Student: How does a nanobody grip a helical surface that mixes greasy leucines and methionines with charged lysines and glutamate? Covering the first kind tends to take water away from the second. The target is an RNA-binding protein from Bacteroidota.

Target sequence: MRRSKGQPIGEVIKELLKNYDITSKFNEAHIITSWDKLMGPSVTKYTVKIEVEKRILFVKLSNAALKQELSYARQKIKKMLNDEVGEEVLLDVRIY

Starting nanobody: EVQLVESGGGLVQAGGSLRLSCVASGITLSESFLAWYRQPPGNERDWVATILSRLILVADSVKGRFTVSRDNAKNTLYLQMNSLEPEDTATYYCWDLENRIWGQGTLVTVSS

Computed backbone of the complex, before any changes:
């Protein structure tokens, strides 16, 4: 190509950021689906809210004993979920 | 490395009882997240029970009939199944949540 197709650099940067945002949202959805698959109905039954924000998984549980058990296993949960997705999506896990 | 071996399945009449065993090696059962699943003939695997370090969760469909226990000295997880119904017919599996390892399964057939 004898030139860049006439695209301004600002338009190229916007397209790159859009693709990054789409990939990030896909990874978030994949983490949430993996939570259901790995933990199973025993845990998902008590999962009130699950979301990923700034690479942190936040899980709200309605069962105090389960909350305590999973809070001790936060690093294990992080590793399990990242391994299932195949990349380091999560930096931390918070159980509340 | 990590290995789960189920046993204790068989043919039992409705209303009867059966105890399944899952012997673990390569992990410390008291520190592990394990589960029982079952796969009825021609169907997908269904969750039965999960044992966490100190907490046991049991599916509503078998609550009151099935209980879970463990023997840490034998590194063995048990599933005590009482008041069995034909709908409980399935291959029962032990599952390690962290290592994502299934056992080979043990067949339970409940006749009417």
């Amino acid at each position: 190509m004898r030139r860049s197709k006439g695209q301004p650099i600002g338009e190229v940067i916007k397209e790159l950021l859009k693709n990054y945002d789409i990939t990030s949202k896909f990874n978030e959805a994949h983490i949430i689906t993996s939570w259901d698959k790995l933990m199973g109905p025993s845990v998902t039954k008590y999962t009130v809210k699950i979301e990923v924000e700034k690479r942190i998984l936040f899980v709200k549980l309605s069962n105090a004993a389960l909350k305590q058990e999973l809070s001790y296993a936060r690093q294990k949960i992080k590793k399990m979920l990242n391994d299932e997705v195949g990349e380091e999506v999560l930096l931390d896990v918070r159980i509340y | 490395e990590v290995q789960l071996v189920e046993s204790g399945g068989g043919l039992v009449q409705a209303g009867g009882s059966l105890r399944l065993s899952c012997v673990a090696s390569g992990i410390t059962l008291s520190e592990s997240f394990l589960a029982w699943y079952r796969q009825p003939p021609g169907n997908e695997r269904d969750w039965v029970a999960t044992i966490l370090s100190r907490l046991i969760l049991v599916a509503d469909s078998v609550k009151g009939r099935f209980t879970v226990s463990r023997d840490n000295a034998k590194n063995t997880l048990y599933l005590q199944m009482n008041s069995l119904e034909p709908e409980d017919t399935a291959t029962y599996y032990c599952w390690d949540l962290e290592n994502r390892i299934w056992g080979q399964g043990t067949l339970v057939t409940v006749s009417s």

Tutor: It needs nonpolar side chains that fit, with polar partners for the charges nearby. Nothing here is measured in a lab: structures and outcomes alike are computed predictions. Numbering runs sequentially along each chain, without an antibody scheme. Swaps are always in the binder, and each candidate is compared with the template, the best design so far.

Student: Take T50→G/L57→F. In CDR2, T50 hydrogen-bonds to target S42, and L57 rests against the same serine.

Tutor: The modelled interface deteriorates, and no reliable docking emerges. Glycine removes a hydroxyl while phenylalanine adds bulk beside the same target residue, so either could be responsible.

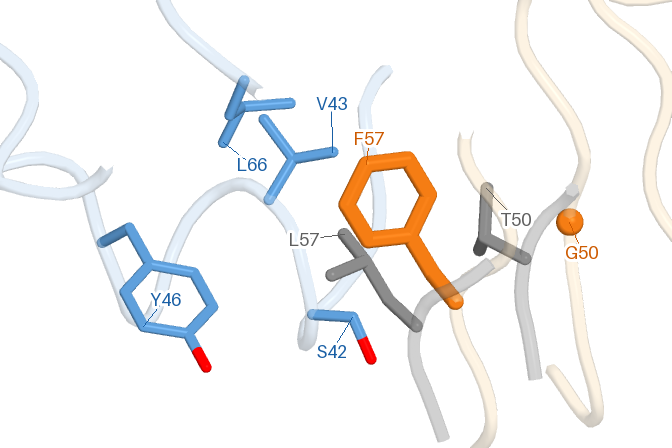
T50→G/L57→F near target S42, V43, Y46 and L66, with old side chains gray, new ones orange and target residues blue. The close-ups each come from a single predicted structure, whose polar contacts are dashed; the text follows the consensus of the predictions, so the two can differ.

Student: What about F33→V/L97→Y? F33 in CDR1 lies against target L70 and A73, while L97 in CDR3 only grazes target L38, M39 and M80.

Tutor: This scores below the template, with the binder's placement uncertain. Valine probably cannot cover the nonpolar patch as a ring does, although the tyrosine may contribute too.

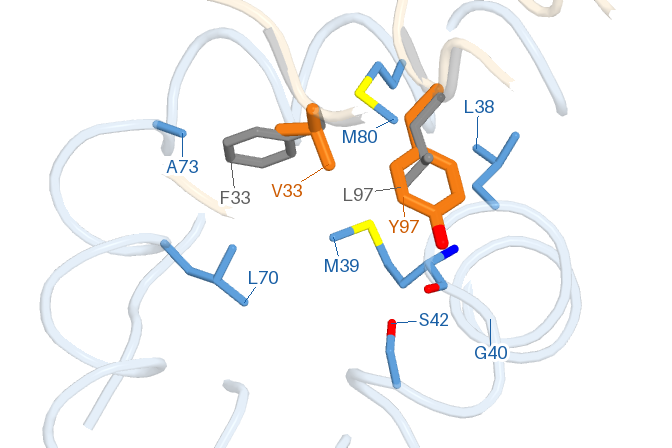
F33→V/L97→Y laid onto the template's pose, near target L38, M39, L70, A73 and M80.

Student: And R54→G/E98→V? The backbone of R54 in CDR2 hydrogen-bonds to target E69. E98 in CDR3 touches target M80 and forms a salt bridge with K76.

Tutor: The pair is predicted to destabilize the complex, leaving no trustworthy arrangement to inspect. Valine cannot pair with a lysine's charge, and glycine may loosen the loop, but their effects cannot be separated.

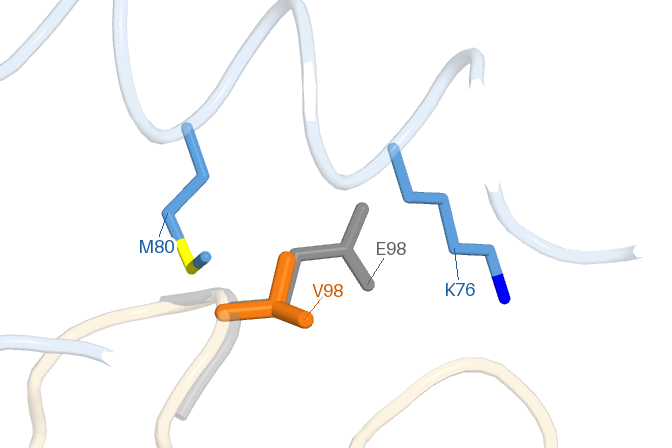
E98→V beside target K76 and M80.

Student: L52 in CDR2 leans on target E69. What does L52→F do?

Tutor: Predicted binding is stronger. F52 keeps that contact and reaches target V43, L66 and L70, while binder L97 settles against target M39. The ring seems to fill nonpolar space that leucine leaves open. This becomes the template.

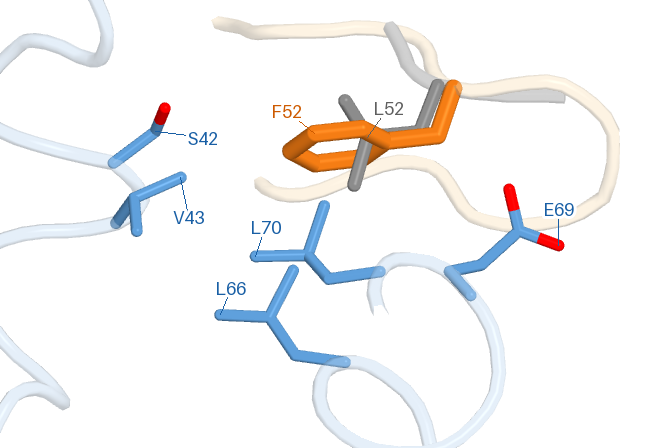
L52→F among target V43, L66, E69 and L70.

Student: E98→D shortens the acid that touches target M80 and pairs with K76. How does it fare?

Tutor: It scores above the template and is carried forward. D98 retains the packing and salt bridge with K76 but gives up M80. The charge pair therefore looks like the useful part, though the contacts don't explain why the shorter acid helps here.

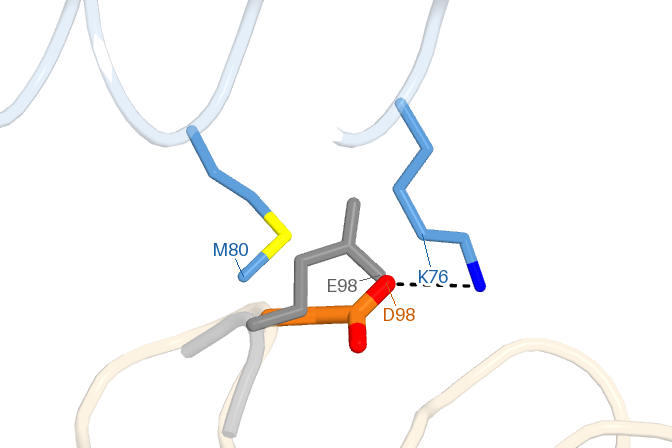
E98→D beside target K76 and M80.

Student: S53 in CDR2 now hydrogen-bonds to target E69 through both backbone and side chain. What happens with S53→P?

Tutor: The modelled interface improves, so proline joins the template. It loses those bonds and merely brushes E69, so direct contacts don't account for the gain. Proline restricts the backbone and may hold the loop in a shape that suits its neighbours.

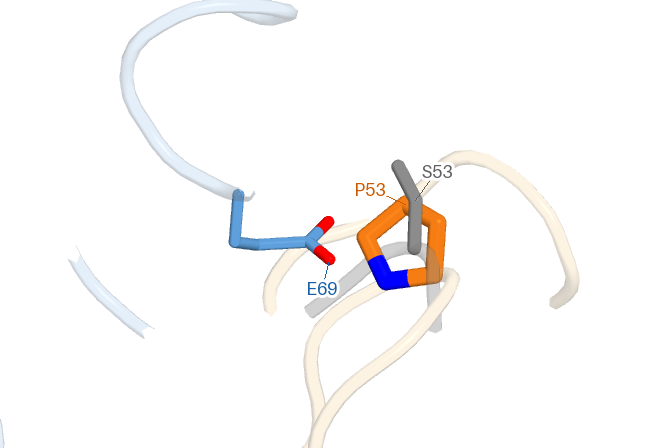
S53→P next to target E69.

Student: R100 in CDR3 lies against target L38 and forms a salt bridge with E84. What about R100→K?

Tutor: The prediction is essentially unchanged. Lysine makes both contacts, presumably because it also offers a long chain with a positive tip. The template keeps arginine.

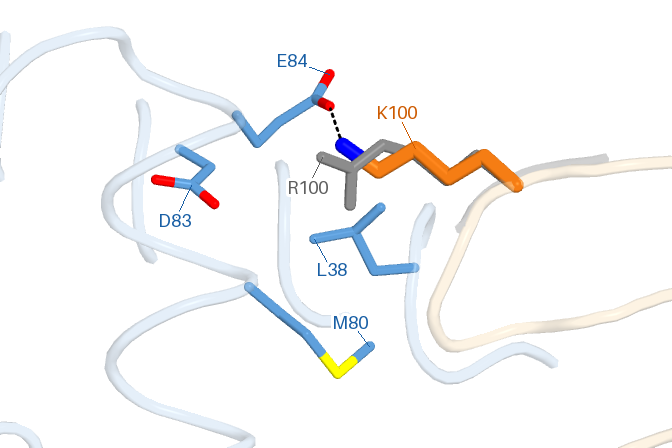
R100→K near target L38, M80 and E84.

Student: Consider F33→W/L57→V. At this stage F33 touches target M39, L70, A73 and K76, and L57 touches target S42 and L66.

Tutor: Together they are predicted to stabilize the complex, and both enter the template. W33 keeps the phenylalanine's partners and adds target I77. V57 retains only S42, and binder L97 eases off target M39. The broader ring plausibly covers the patch more fully, but neither swap appears alone, so the credit belongs to the pair.

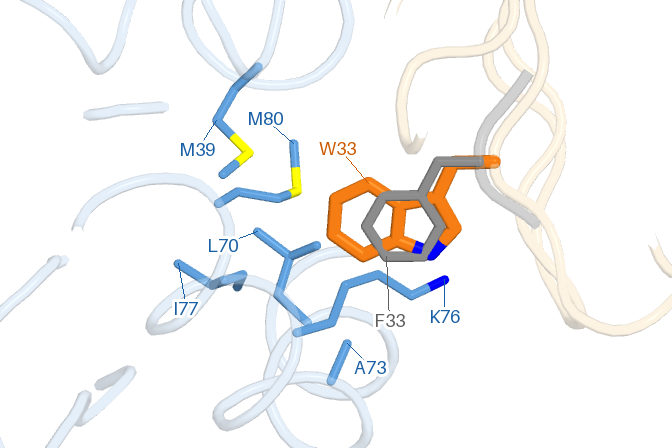
F33→W among target M39, L70, A73, K76 and I77.

Student: How about T50→D/L55→A? T50 touches and hydrogen-bonds to target S42, and L55 in CDR2 covers target A65, L66 and E69.

Tutor: Predicted binding is weaker. D50 still bonds to S42 and adds a bond to its backbone, but A55 hardly reaches A65 and E69. Binder V57 picks up target L66, while R100 loses target L38. The missing leucine surface, or the cost of partly burying an acid, may outweigh the extra bond.

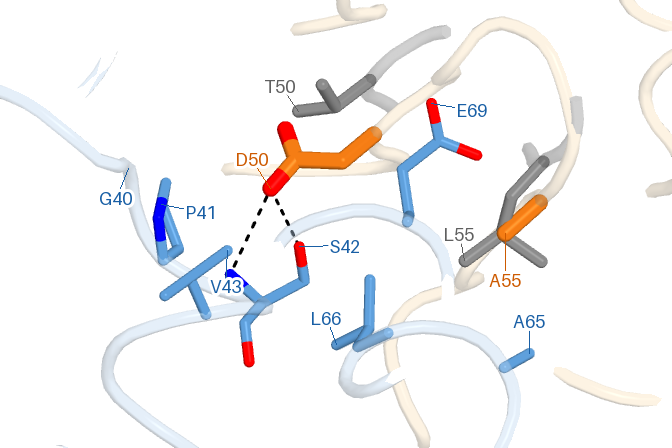
T50→D/L55→A near target S42, A65, L66 and E69.

Student: What of R54→S/D98→E? Besides its backbone bond, R54 now has a salt bridge with target E69 and packs against E69 and Y72. D98 pairs with target K76.

Tutor: This scores about level with the template, which stays. S54 keeps only the backbone bond, E98 maintains the salt bridge, and binder W33 gains target M80. The arginine side chain looks dispensable and either acid seems workable, although the two swaps could offset each other.

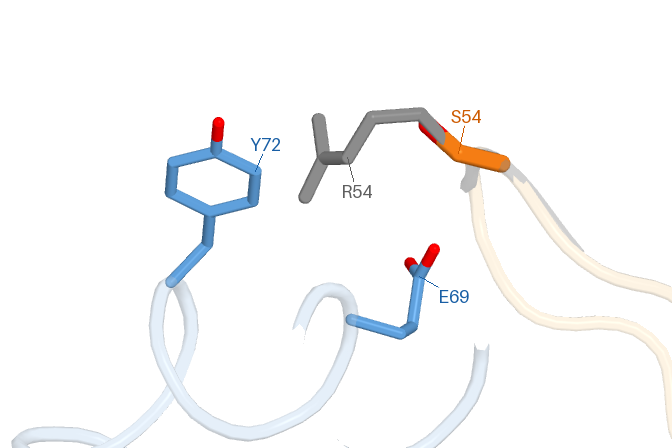
R54→S beside target E69 and Y72.

Student: F52 sits against target V43, L66 and E69. What does F52→I give?

Tutor: The modelled interface deteriorates sharply, and the binder finds no dependable position. Isoleucine is hydrophobic too, but it is smaller and branches next to the backbone. With leucine also trailing phenylalanine, the likely lesson is that this space favors a flat ring's reach and shape.

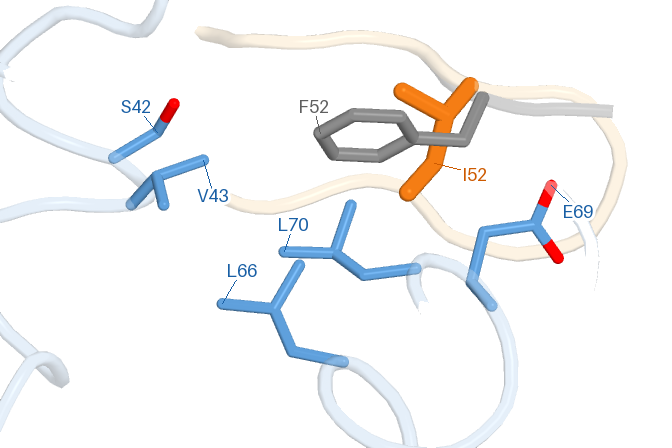
F52→I among target V43, L66, E69 and L70.

Student: And R54→H, replacing the arginine that contacts target Y72 and pairs with E69?

Tutor: Predicted binding holds steady, so arginine remains. H54 preserves the backbone bond and the packing on both residues, with a side-chain hydrogen bond to E69 replacing the salt bridge. Arginine, serine and histidine all share that backbone bond, which may matter more than the charge.

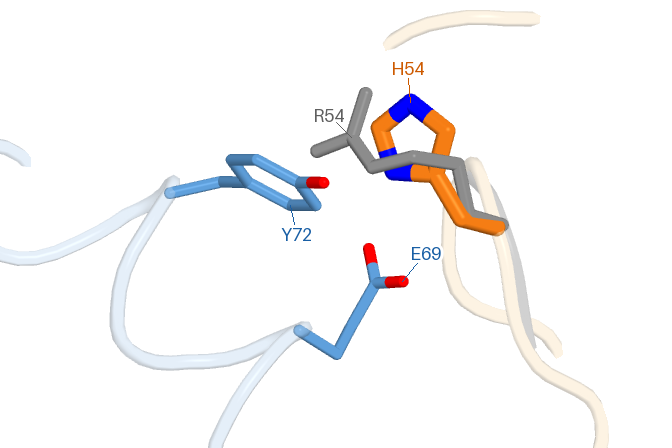
R54→H beside target E69 and Y72.

Student: Take W33→V/L55→G. W33 spans target M39, L70, A73, K76 and I77, and L55 covers target A65, L66 and E69.

Tutor: This scores far below the template, with no convincing docked structure. Both swaps strip away nonpolar surface, probably leaving two patches poorly covered, but the blame cannot be divided.

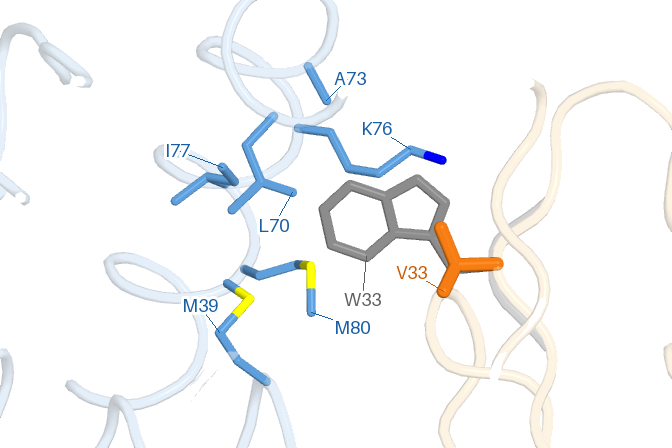
W33→V laid onto the template's pose, near target M39, L70, A73, K76 and I77.

Student: What about T50→S/L97→Q? T50 bonds to and rests on target S42, while L97 skims target L38, M39 and M80.

Tutor: The modelled interface is about as good as before, and the template stands. Serine keeps the S42 hydrogen bond, suggesting that a small hydroxyl side chain suffices. Q97 bonds to the backbone of target L38 and M39, while binder R100 loses its L38 contact. The new bonds may simply repay the lost packing and the water they displace.

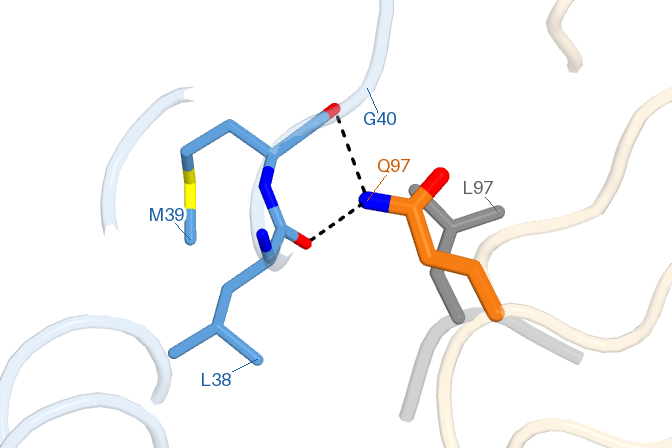
L97→Q beside target L38, M39 and G40.

Student: W33→T/L97→F changes the tryptophan lying across target M39, L70, A73, K76 and I77, and the leucine that skims L38, M39 and M80. What is the result?

Tutor: Predicted binding is much weaker. F97 does pack against M39 and M80, but T33 makes no lasting contact with the target. A ring at 97 apparently cannot replace one at 33. Every candidate with a small residue at 33 loses, though each carries another swap as well.

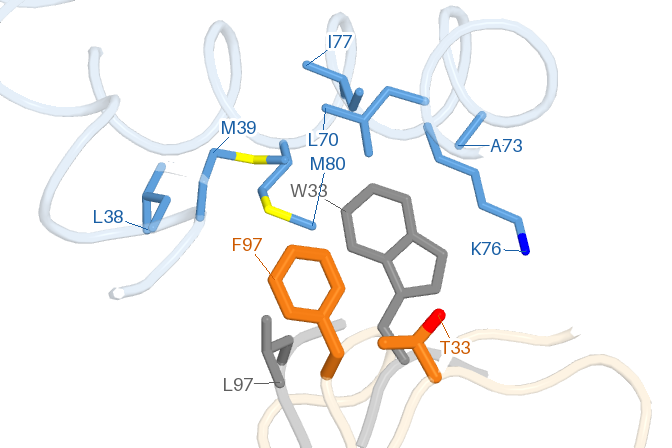
W33→T/L97→F near target M39, L70, A73, I77 and M80.

Student: What does T50→Y do to the threonine's hydrogen bond and packing with target S42?

Tutor: It is predicted to destabilize the complex severely. Y50 leaves S42, bonds to the backbone of target L38 and lies against L38 and M39. Binder F52 also gains target L70, and L97 gains target M80. Extra contacts are no guarantee of a better fit: the ring is probably too long to serve S42 as threonine and serine do.

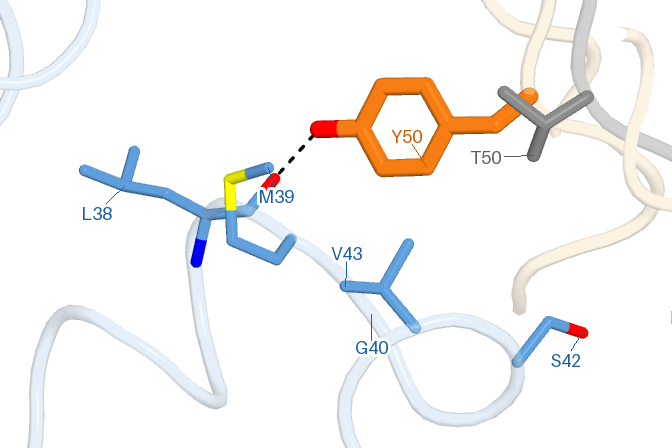
T50→Y near target L38, M39 and S42.

Student: P53 makes only glancing contact with target E69. How does P53→D fare?

Tutor: It scores far below the template. The binder shifts, D53 has no steady partner, and neighbouring R54 loses its packing and salt bridge with E69. An acid may be repelled by that glutamate, and proline's restraint on the loop is gone too.

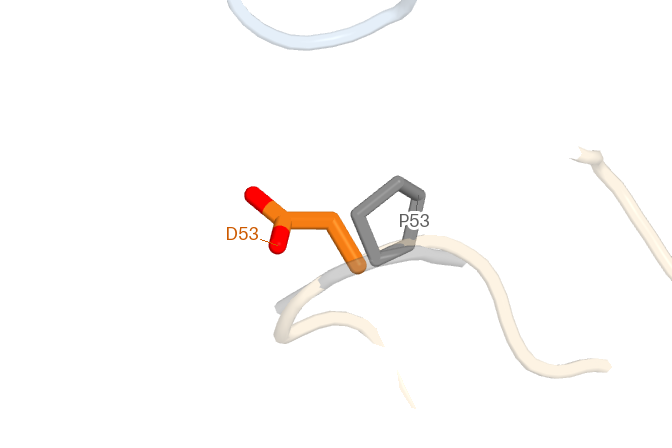
P53→D with the template laid onto the new pose, where no target residue is close enough to be drawn.

Student: Which design is best overall?

Tutor: The one carrying F33→W/L52→F/S53→P/L57→V/E98→D. It scores far above the start, and its interface is confidently predicted.

Final nanobody: EVQLVESGGGLVQAGGSLRLSCVASGITLSESWLAWYRQPPGNERDWVATIFPRLIVVADSVKGRFTVSRDNAKNTLYLQMNSLEPEDTATYYCWDLDNRIWGQGTLVTVSS

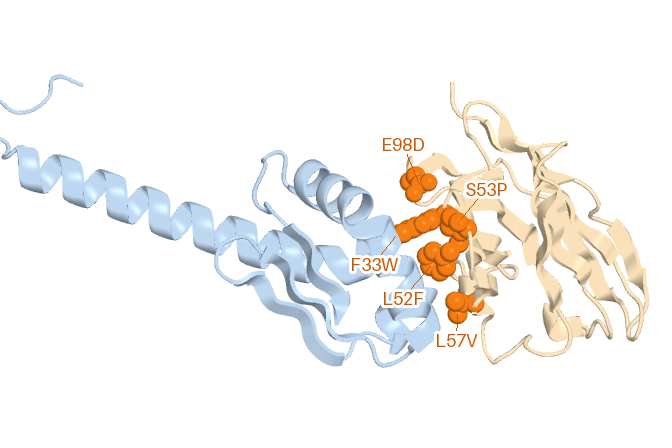
The whole final complex, with the target pale blue, the binder pale orange and side chains that differ from the start as orange spheres.

Student: So what does this target want from a binder?

Tutor: The predictions favor two aromatic anchors: binder W33 over target M39, L70, A73, K76 and I77, and F52 against target V43, L66 and E69. Beside them, they favor leucine at 55 covering target A65 and L66, and proline at 53, probably for loop shape. The evidence for 33 and 55 comes only from paired swaps.

Among polar contacts, they favor a small hydroxyl side chain at binder 50 for target S42, with valine accepted nearby at 57, and an acid at 98 for target K76, aspartate having the edge when changed alone. Position 54 tolerates several side chains while its backbone bonds to target E69. Lysine can replace arginine at 100, and glutamine is tolerated at 97 alongside serine at 50. Binder E31 bonding to target K76, W47 resting on target P41 and S42, and D60 pairing with target K45 persist from the start, but are never varied.

The predictions argue against shrinking 33 or 55, isoleucine at 52, tyrosine at 50, and aspartate at 53 beside the target's glutamate.